# Editing a minibinder against a Linnemannia peptidase M13 domain

The binder covered a largely helical surface, mixing aromatic, small and charged side chains and bordered by loops, on the peptidase M13 C-terminal domain-containing protein from Linnemannia. It was a 93-residue minibinder that made contact mainly through its second helix.

Target sequence: MNWWTNATSQAFEDKTKCFVDQYNKYTIKGPKNENVNVNGEMTLPENLADNAGIKMAFRSWQSRFQSDPKGNKVANFKLPGLDKYTPEQLFFISYGRLWCTKMTPESLVDLVNHNNHSPPQWRINGAAQNSPDFAKAFKCKASAPMNPNKKCEVW

Starting binder: DEEEELLEEFPRQLDYALKFLDSSPGDDEEENLDLIEAGILAARFKIYLWLKNMDEAEEALEEFEEFVERLERKRRRRDDDDDDDDDRRRRRR

Predicted structure:
Amino acid sequence: MNWWTNATSQAFEDKTKCFVDQYNKYTIKGPKNENVNVNGEMTLPENLADNAGIKMAFRSWQSRFQSDPKGNKVANFKLPGLDKYTPEQLFFISYGRLWCTKMTPESLVDLVNHNNHSPPQWRINGAAQNSPDFAKAFKCKASAPMNPNKKCEVW
Amino acid sequence: DEEEELLEEFPRQLDYALKFLDSSPGDDEEENLDLIEAGILAARFKIYLWLKNMDEAEEALEEFEEFVERLERKRRRRDDDDDDDDDRRRRRR
Repeated sequence: MNWWTNATSQAFEDKTKCFVDQYNKYTIKGPKNENVNVNGEMTLPENLADNAGIKMAFRSWQSRFQSDPKGNKVANFKLPGLDKYTPEQLFFISYGRLWCTKMTPESLVDLVNHNNHSPPQWRINGAAQNSPDFAKAFKCKASAPMNPNKKCEVW
Repeated sequence: DEEEELLEEFPRQLDYALKFLDSSPGDDEEENLDLIEAGILAARFKIYLWLKNMDEAEEALEEFEEFVERLERKRRRRDDDDDDDDDRRRRRR
């Protein structure tokens, strides 16, 4: 409740330009191995939703994980092969799996030209690059590709 | 006003969904995915409403309502006490 009420009172015109500029620079490979740019304007509403949504979800997860004795005790990272990841890392790995979809180059170009969503790669990586929580969870160095100095946020 | 009606209904639905997630004894990948989906769906409604795209905002609210129904069904199955197995048959009609 509280985070919704606070979010609806914010002005965001300058913040949306940040996202348009960011996503306009992203590319996918077409059938002839050519670079095709994402349309940051066409995808803006969904890009905003991805970035704001993952931020809100992480904060809710973090609050629940820290305050819930069951969450701390269960430490749900005992899956074989995954026990070396922190809880925060596993949260973002889950996010990456949400959009893990293989597409042909032809399908990617069609998506970029007609779909309101960014291509799966950039739904994942674009939101992660804007997330200070992601950079902290994976200990990304400043200016690393997944931890750029300039990060866009809507709220 | 259509905008005002959406603004009144959505916060209640969101609060309900978040309480479902907080009260669940989950802490695995499926719970993480549910939180992520809840956050993205909630943000989509807010963004489209601010952009004055009422068709997409209403569609986003409908998707959120369907998501809440899925969460409610998951909770009932974990409690395993309910006799709501027939819901699936009724809804397919």

All structures and binding changes described here were computed, not measured. Each mutant was made from the best design so far and compared with it.

## 1. p.Pro11Leu/p.Gly26Glu

Binder Pro11, in helix 1, grazed target Trp4, while Gly26, in a binder loop, had no lasting contact. The calculation strongly disfavored the pair. No reliable bound arrangement emerged, so neither edit could be singled out.

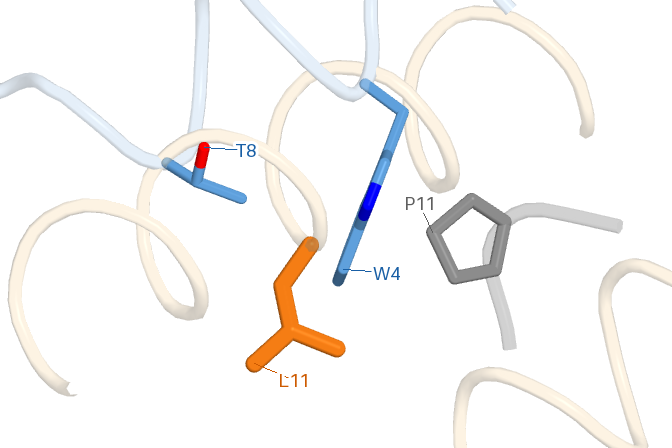
The p.Pro11Leu edit overlaid on the earlier pose, with the old side chain gray, the new one orange, and target Trp4 and Thr8 blue. Throughout, dashed lines are the polar contacts of just the one model drawn; the description keeps to bonds found in a majority of the models.

## 2. p.Ile40Arg

Binder Ile40, in helix 2, rested against target Gly53. This mutant was favored and became the best design so far. Arginine lay against target Trp99, suggesting that its long reach to an aromatic surface outweighed repulsion from nearby target Arg123.

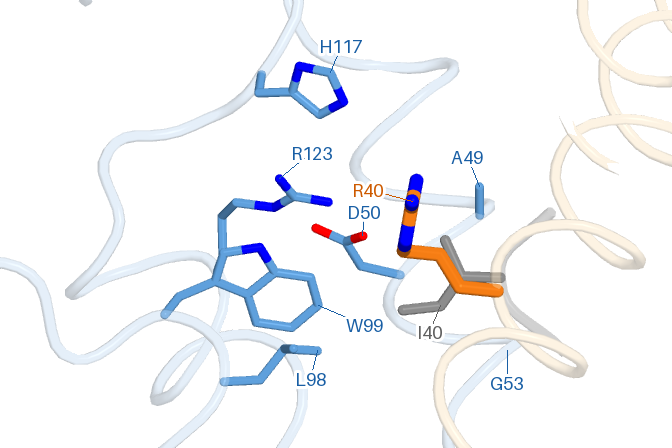
The p.Ile40Arg edit with target Gly53, Trp99 and Arg123.

## 3. p.Asp28Ala

Early in helix 2, binder Asp28 brushed target Asn76, Phe77 and Leu79. The calculation favored alanine, which was carried forward with Arg40. It packed against target Phe77, although the benefit may have come mostly from removing a charge beside hydrophobic residues.

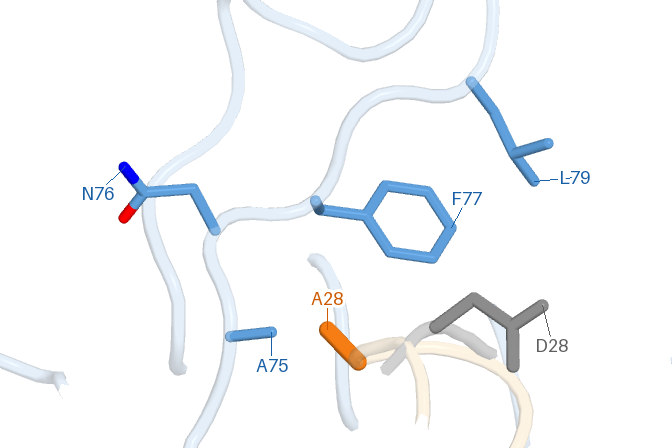
The p.Asp28Ala edit with target Asn76, Phe77 and Leu79.

## 4. p.Leu35Ile/p.Ala43Leu

In helix 2, binder Leu35 touched target Trp61 and Arg64, and binder Ala43 touched target Ala49 and Ala52. Together the edits were heavily disfavored. The binder could not be placed with confidence. Crowding at position 43 was plausible, but neither edit was tested alone.

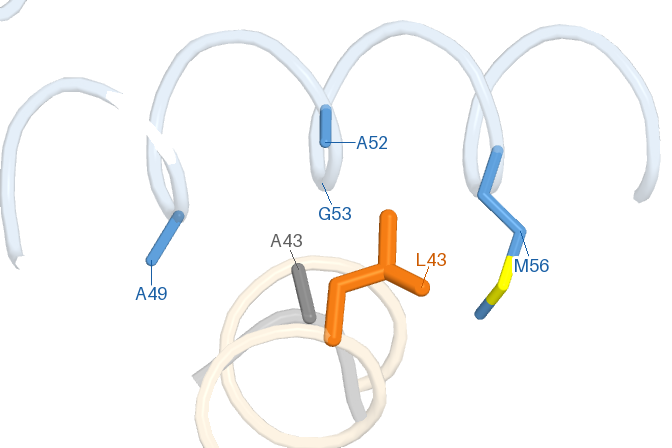
The p.Ala43Leu edit with target Ala49 and Ala52.

## 5. p.Asn32Gln

Binder Asn32, in helix 2, hydrogen-bonded to target Trp61 and Ser94 and lay against target Phe91. Glutamine was disfavored by a wide margin. It still touched these residues but lost the bond to Trp61, probably because the extra methylene displaced its amide.

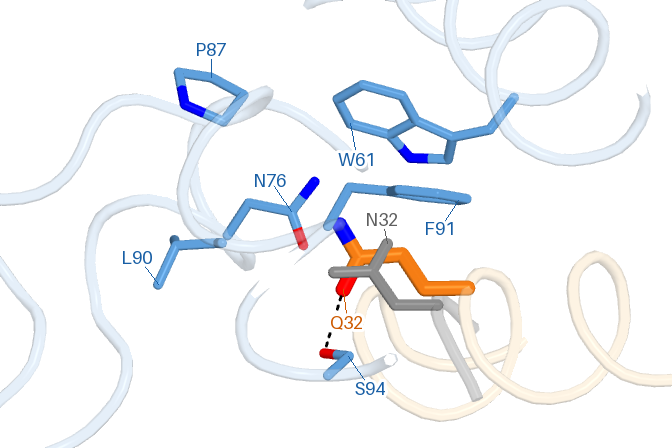
The p.Asn32Gln edit with target Trp61, Phe91 and Ser94.

## 6. p.Arg44Phe

Binder Arg44, in helix 2, lay across target Glu46 and Ala49, forming a salt bridge with the glutamate. The calculation strongly disfavored the replacement. Phenylalanine kept the packing, while binder Arg40 took over the bridge and left target Trp99. Binder Asn32 lost its bond to target Trp61, and binder Ile47 left target Pro45, so the cost seemed to spread along the helix.

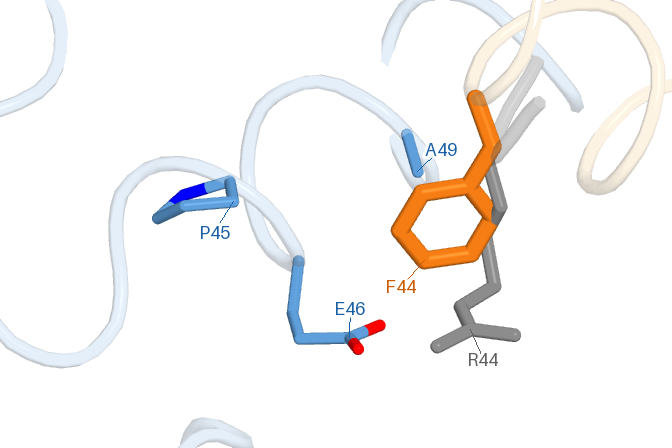
The p.Arg44Phe edit with target Pro45, Glu46 and Ala49.

## 7. p.Arg44Tyr/p.Ile47Ala

Binder Arg44 paired with target Glu46, and Ile47, a turn further on, contacted target Pro45, Leu48 and Trp155. This combination was disfavored. Tyrosine hydrogen-bonded to Glu46 as binder Tyr48 lost its own bond there, and alanine reached only Leu48. Either the missing salt bridge or the thinner packing could have been responsible.

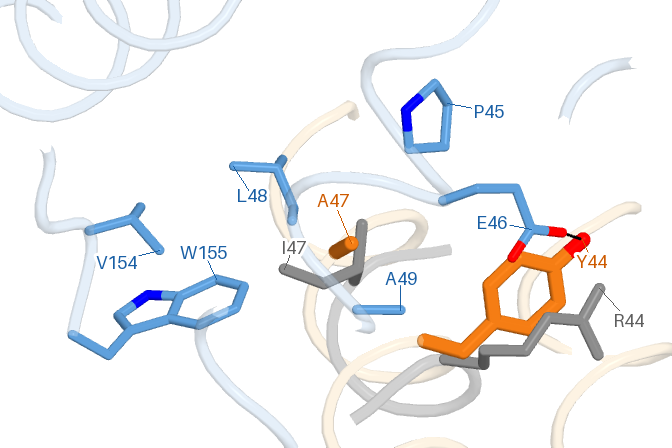
The p.Arg44Tyr/p.Ile47Ala edits with target Pro45, Glu46, Leu48 and Trp155.

## 8. p.Ala28Phe/p.Ile47Thr

Binder Ala28 sat against target Phe77, and binder Ile47 against target Pro45, Leu48 and Trp155. The calculation showed no clear preference, and neither edit was kept. Phenylalanine met target Leu90 instead, while threonine retained Pro45 and Leu48. Both edits may have been tolerated, or their effects may have cancelled.

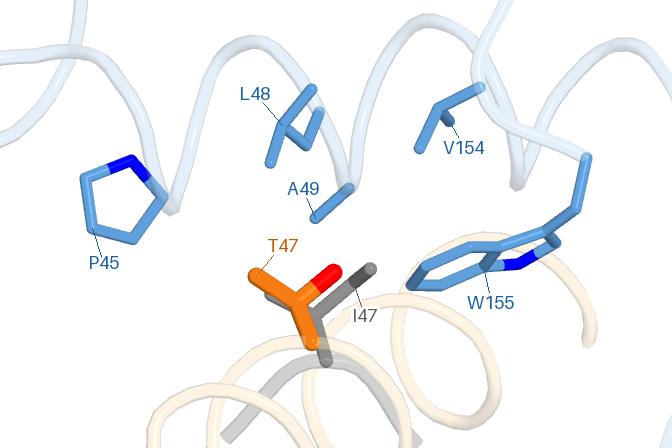
The p.Ile47Thr edit with target Pro45, Leu48 and Trp155.

## 9. p.Leu35Asp

Binder Leu35 leaned on target Trp61 and Arg64. Aspartate was sharply disfavored. It formed a salt bridge with Arg64, which lost both its bridge to binder Glu31 and its hydrogen bond to the backbone of binder Leu21. The new ion pair apparently could not repay those losses and the missing hydrophobic cover on Trp61.

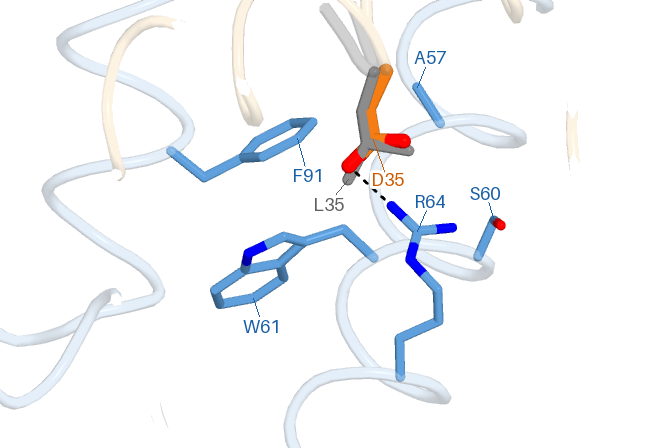
The p.Leu35Asp edit with target Trp61 and Arg64.

## 10. p.Leu35Phe

The same binder leucine, beside target Trp61 and Arg64, became aromatic. This was neither favored nor disfavored, and leucine stayed. Phenylalanine kept both contacts and added target Ser60. Binder Leu14 gained target Met56, but the backbone bond from binder Leu21 disappeared. Preserved hydrophobic packing likely explained the tolerance.

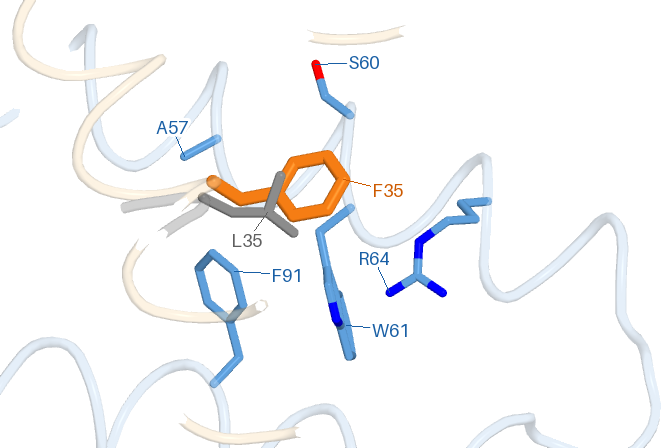
The p.Leu35Phe edit with target Ser60, Trp61 and Arg64.

## 11. p.Glu31Arg

Binder Glu31, in helix 2, formed a salt bridge with target Arg64. Reversing the charge left the calculated result about level, and the edit was not kept. Arginine hydrogen-bonded to target Asn72, so the bridge was perhaps compensated for or worth little.

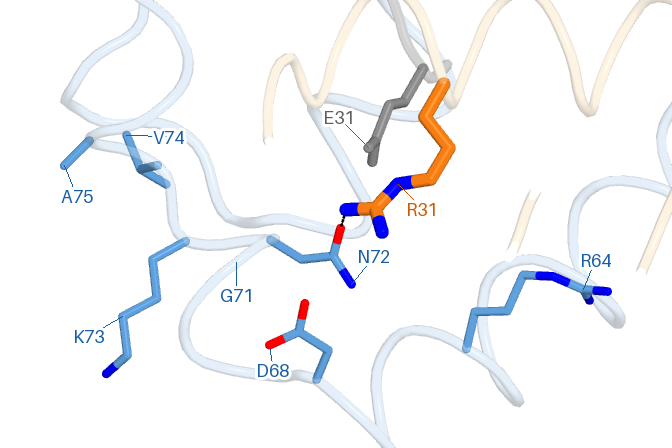
The p.Glu31Arg edit with target Arg64 and Asn72.

## 12. p.Trp50Ala

Late in helix 2, binder Trp50 rested on target Phe12. The calculation was largely indifferent to its truncation, and tryptophan stayed. Alanine still touched Phe12, suggesting that the large ring added little.

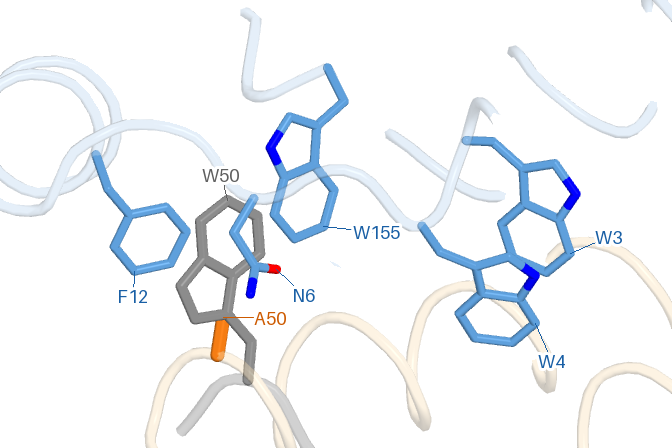
The p.Trp50Ala edit with target Phe12 and Trp155.

## 13. p.Glu31Lys

Binder Glu31, the partner of target Arg64, was changed to another positive residue. Neither version was clearly favored, so glutamate remained. Lysine found no stable partner. Binder Leu21 and Leu35 also let go of Arg64, with Leu35 gaining target Ala57 and Ser60. The salt bridge therefore appeared dispensable.

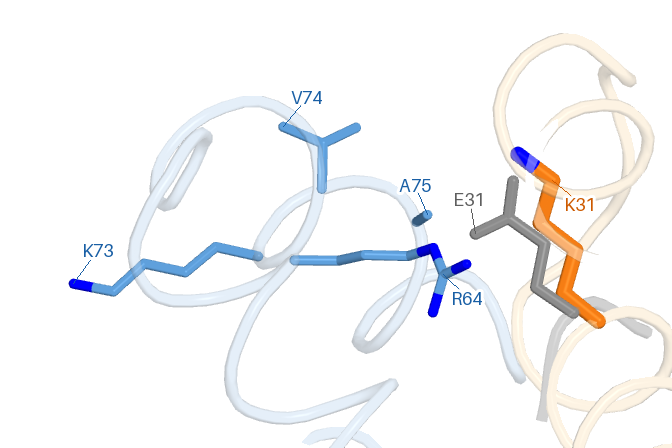
The p.Glu31Lys edit with target Arg64 and Val74.

## 14. p.Ala28Pro

Binder Ala28 touched Phe77 in a target loop. Proline came out about even in the calculation and was not adopted. It made no persistent contact, which suggested that losing aspartate had mattered more here than packing on Phe77.

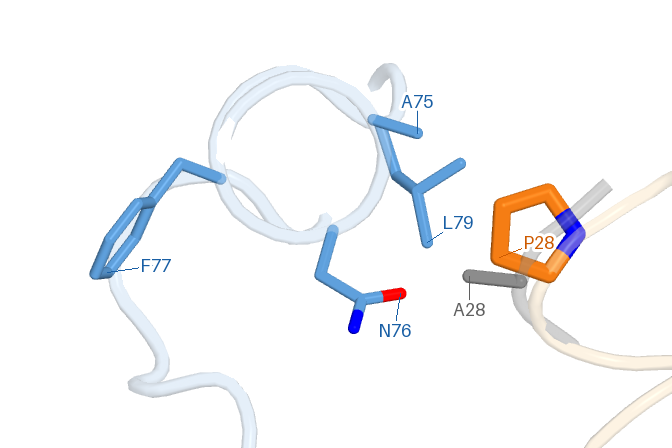
The p.Ala28Pro edit with target Phe77 and Leu79.

## 15. p.Leu7Lys/p.Glu31Phe

Binder Leu7, in helix 1, skimmed target Trp4, and binder Glu31 bridged to target Arg64. The calculation favored this mutant, and both edits were kept. Lysine remained peripheral, whereas phenylalanine nestled against target Trp61, Arg64 and Val74. Binder Pro25, Ala28 and Leu35 gained target Val74, Leu79 and Ser60, respectively, though binder Leu21 and Leu35 lost Arg64. The ring's packing was the likelier cause, but no mutant isolated it.

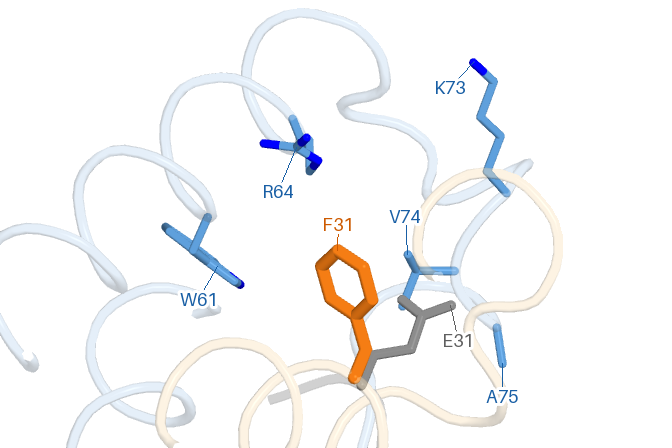
The p.Glu31Phe edit with target Trp61, Arg64 and Val74.

## The resulting design

The best design overall carried p.Leu7Lys/p.Asp28Ala/p.Glu31Phe/p.Ile40Arg. The calculation strongly favored it over the start, and its interface was predicted with confidence.

Final binder: DEEEELKEEFPRQLDYALKFLDSSPGDAEEFNLDLIEAGRLAARFKIYLWLKNMDEAEEALEEFEEFVERLERKRRRRDDDDDDDDDRRRRRR

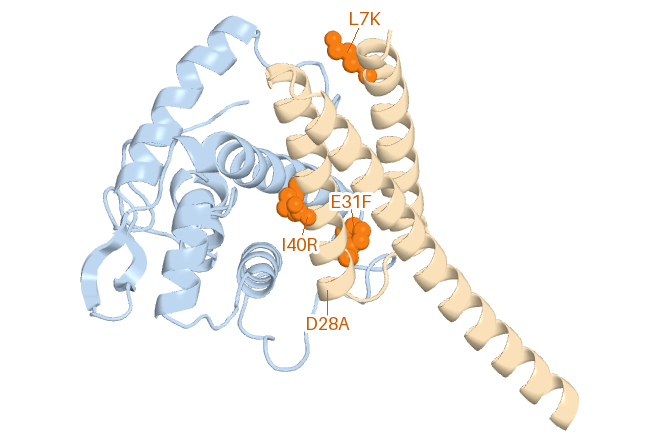
The final complex, with the target pale blue, the binder pale orange and the side chains that differ from the start as orange spheres.

## What this target wants from a binder

The predictions favored an interface carried by binder helix 2, with specific polar side chains: Asn32 bonding to target Trp61 and Ser94, Arg40 reaching target Trp99, and Arg44 pairing with target Glu46. They also favored leucine or phenylalanine at binder position 35, an uncharged residue at 28 and, with less certainty, an aromatic ring at 31. Binder Ala43 and Ile47 supplied nonpolar packing but were edited only in pairs, while the bulk of Trp50 appeared optional.

The edits to avoid, by these predictions, were lengthening binder Asn32, exchanging Arg44 for an aromatic residue, placing aspartate at 28 or 35, and possibly enlarging Ala43.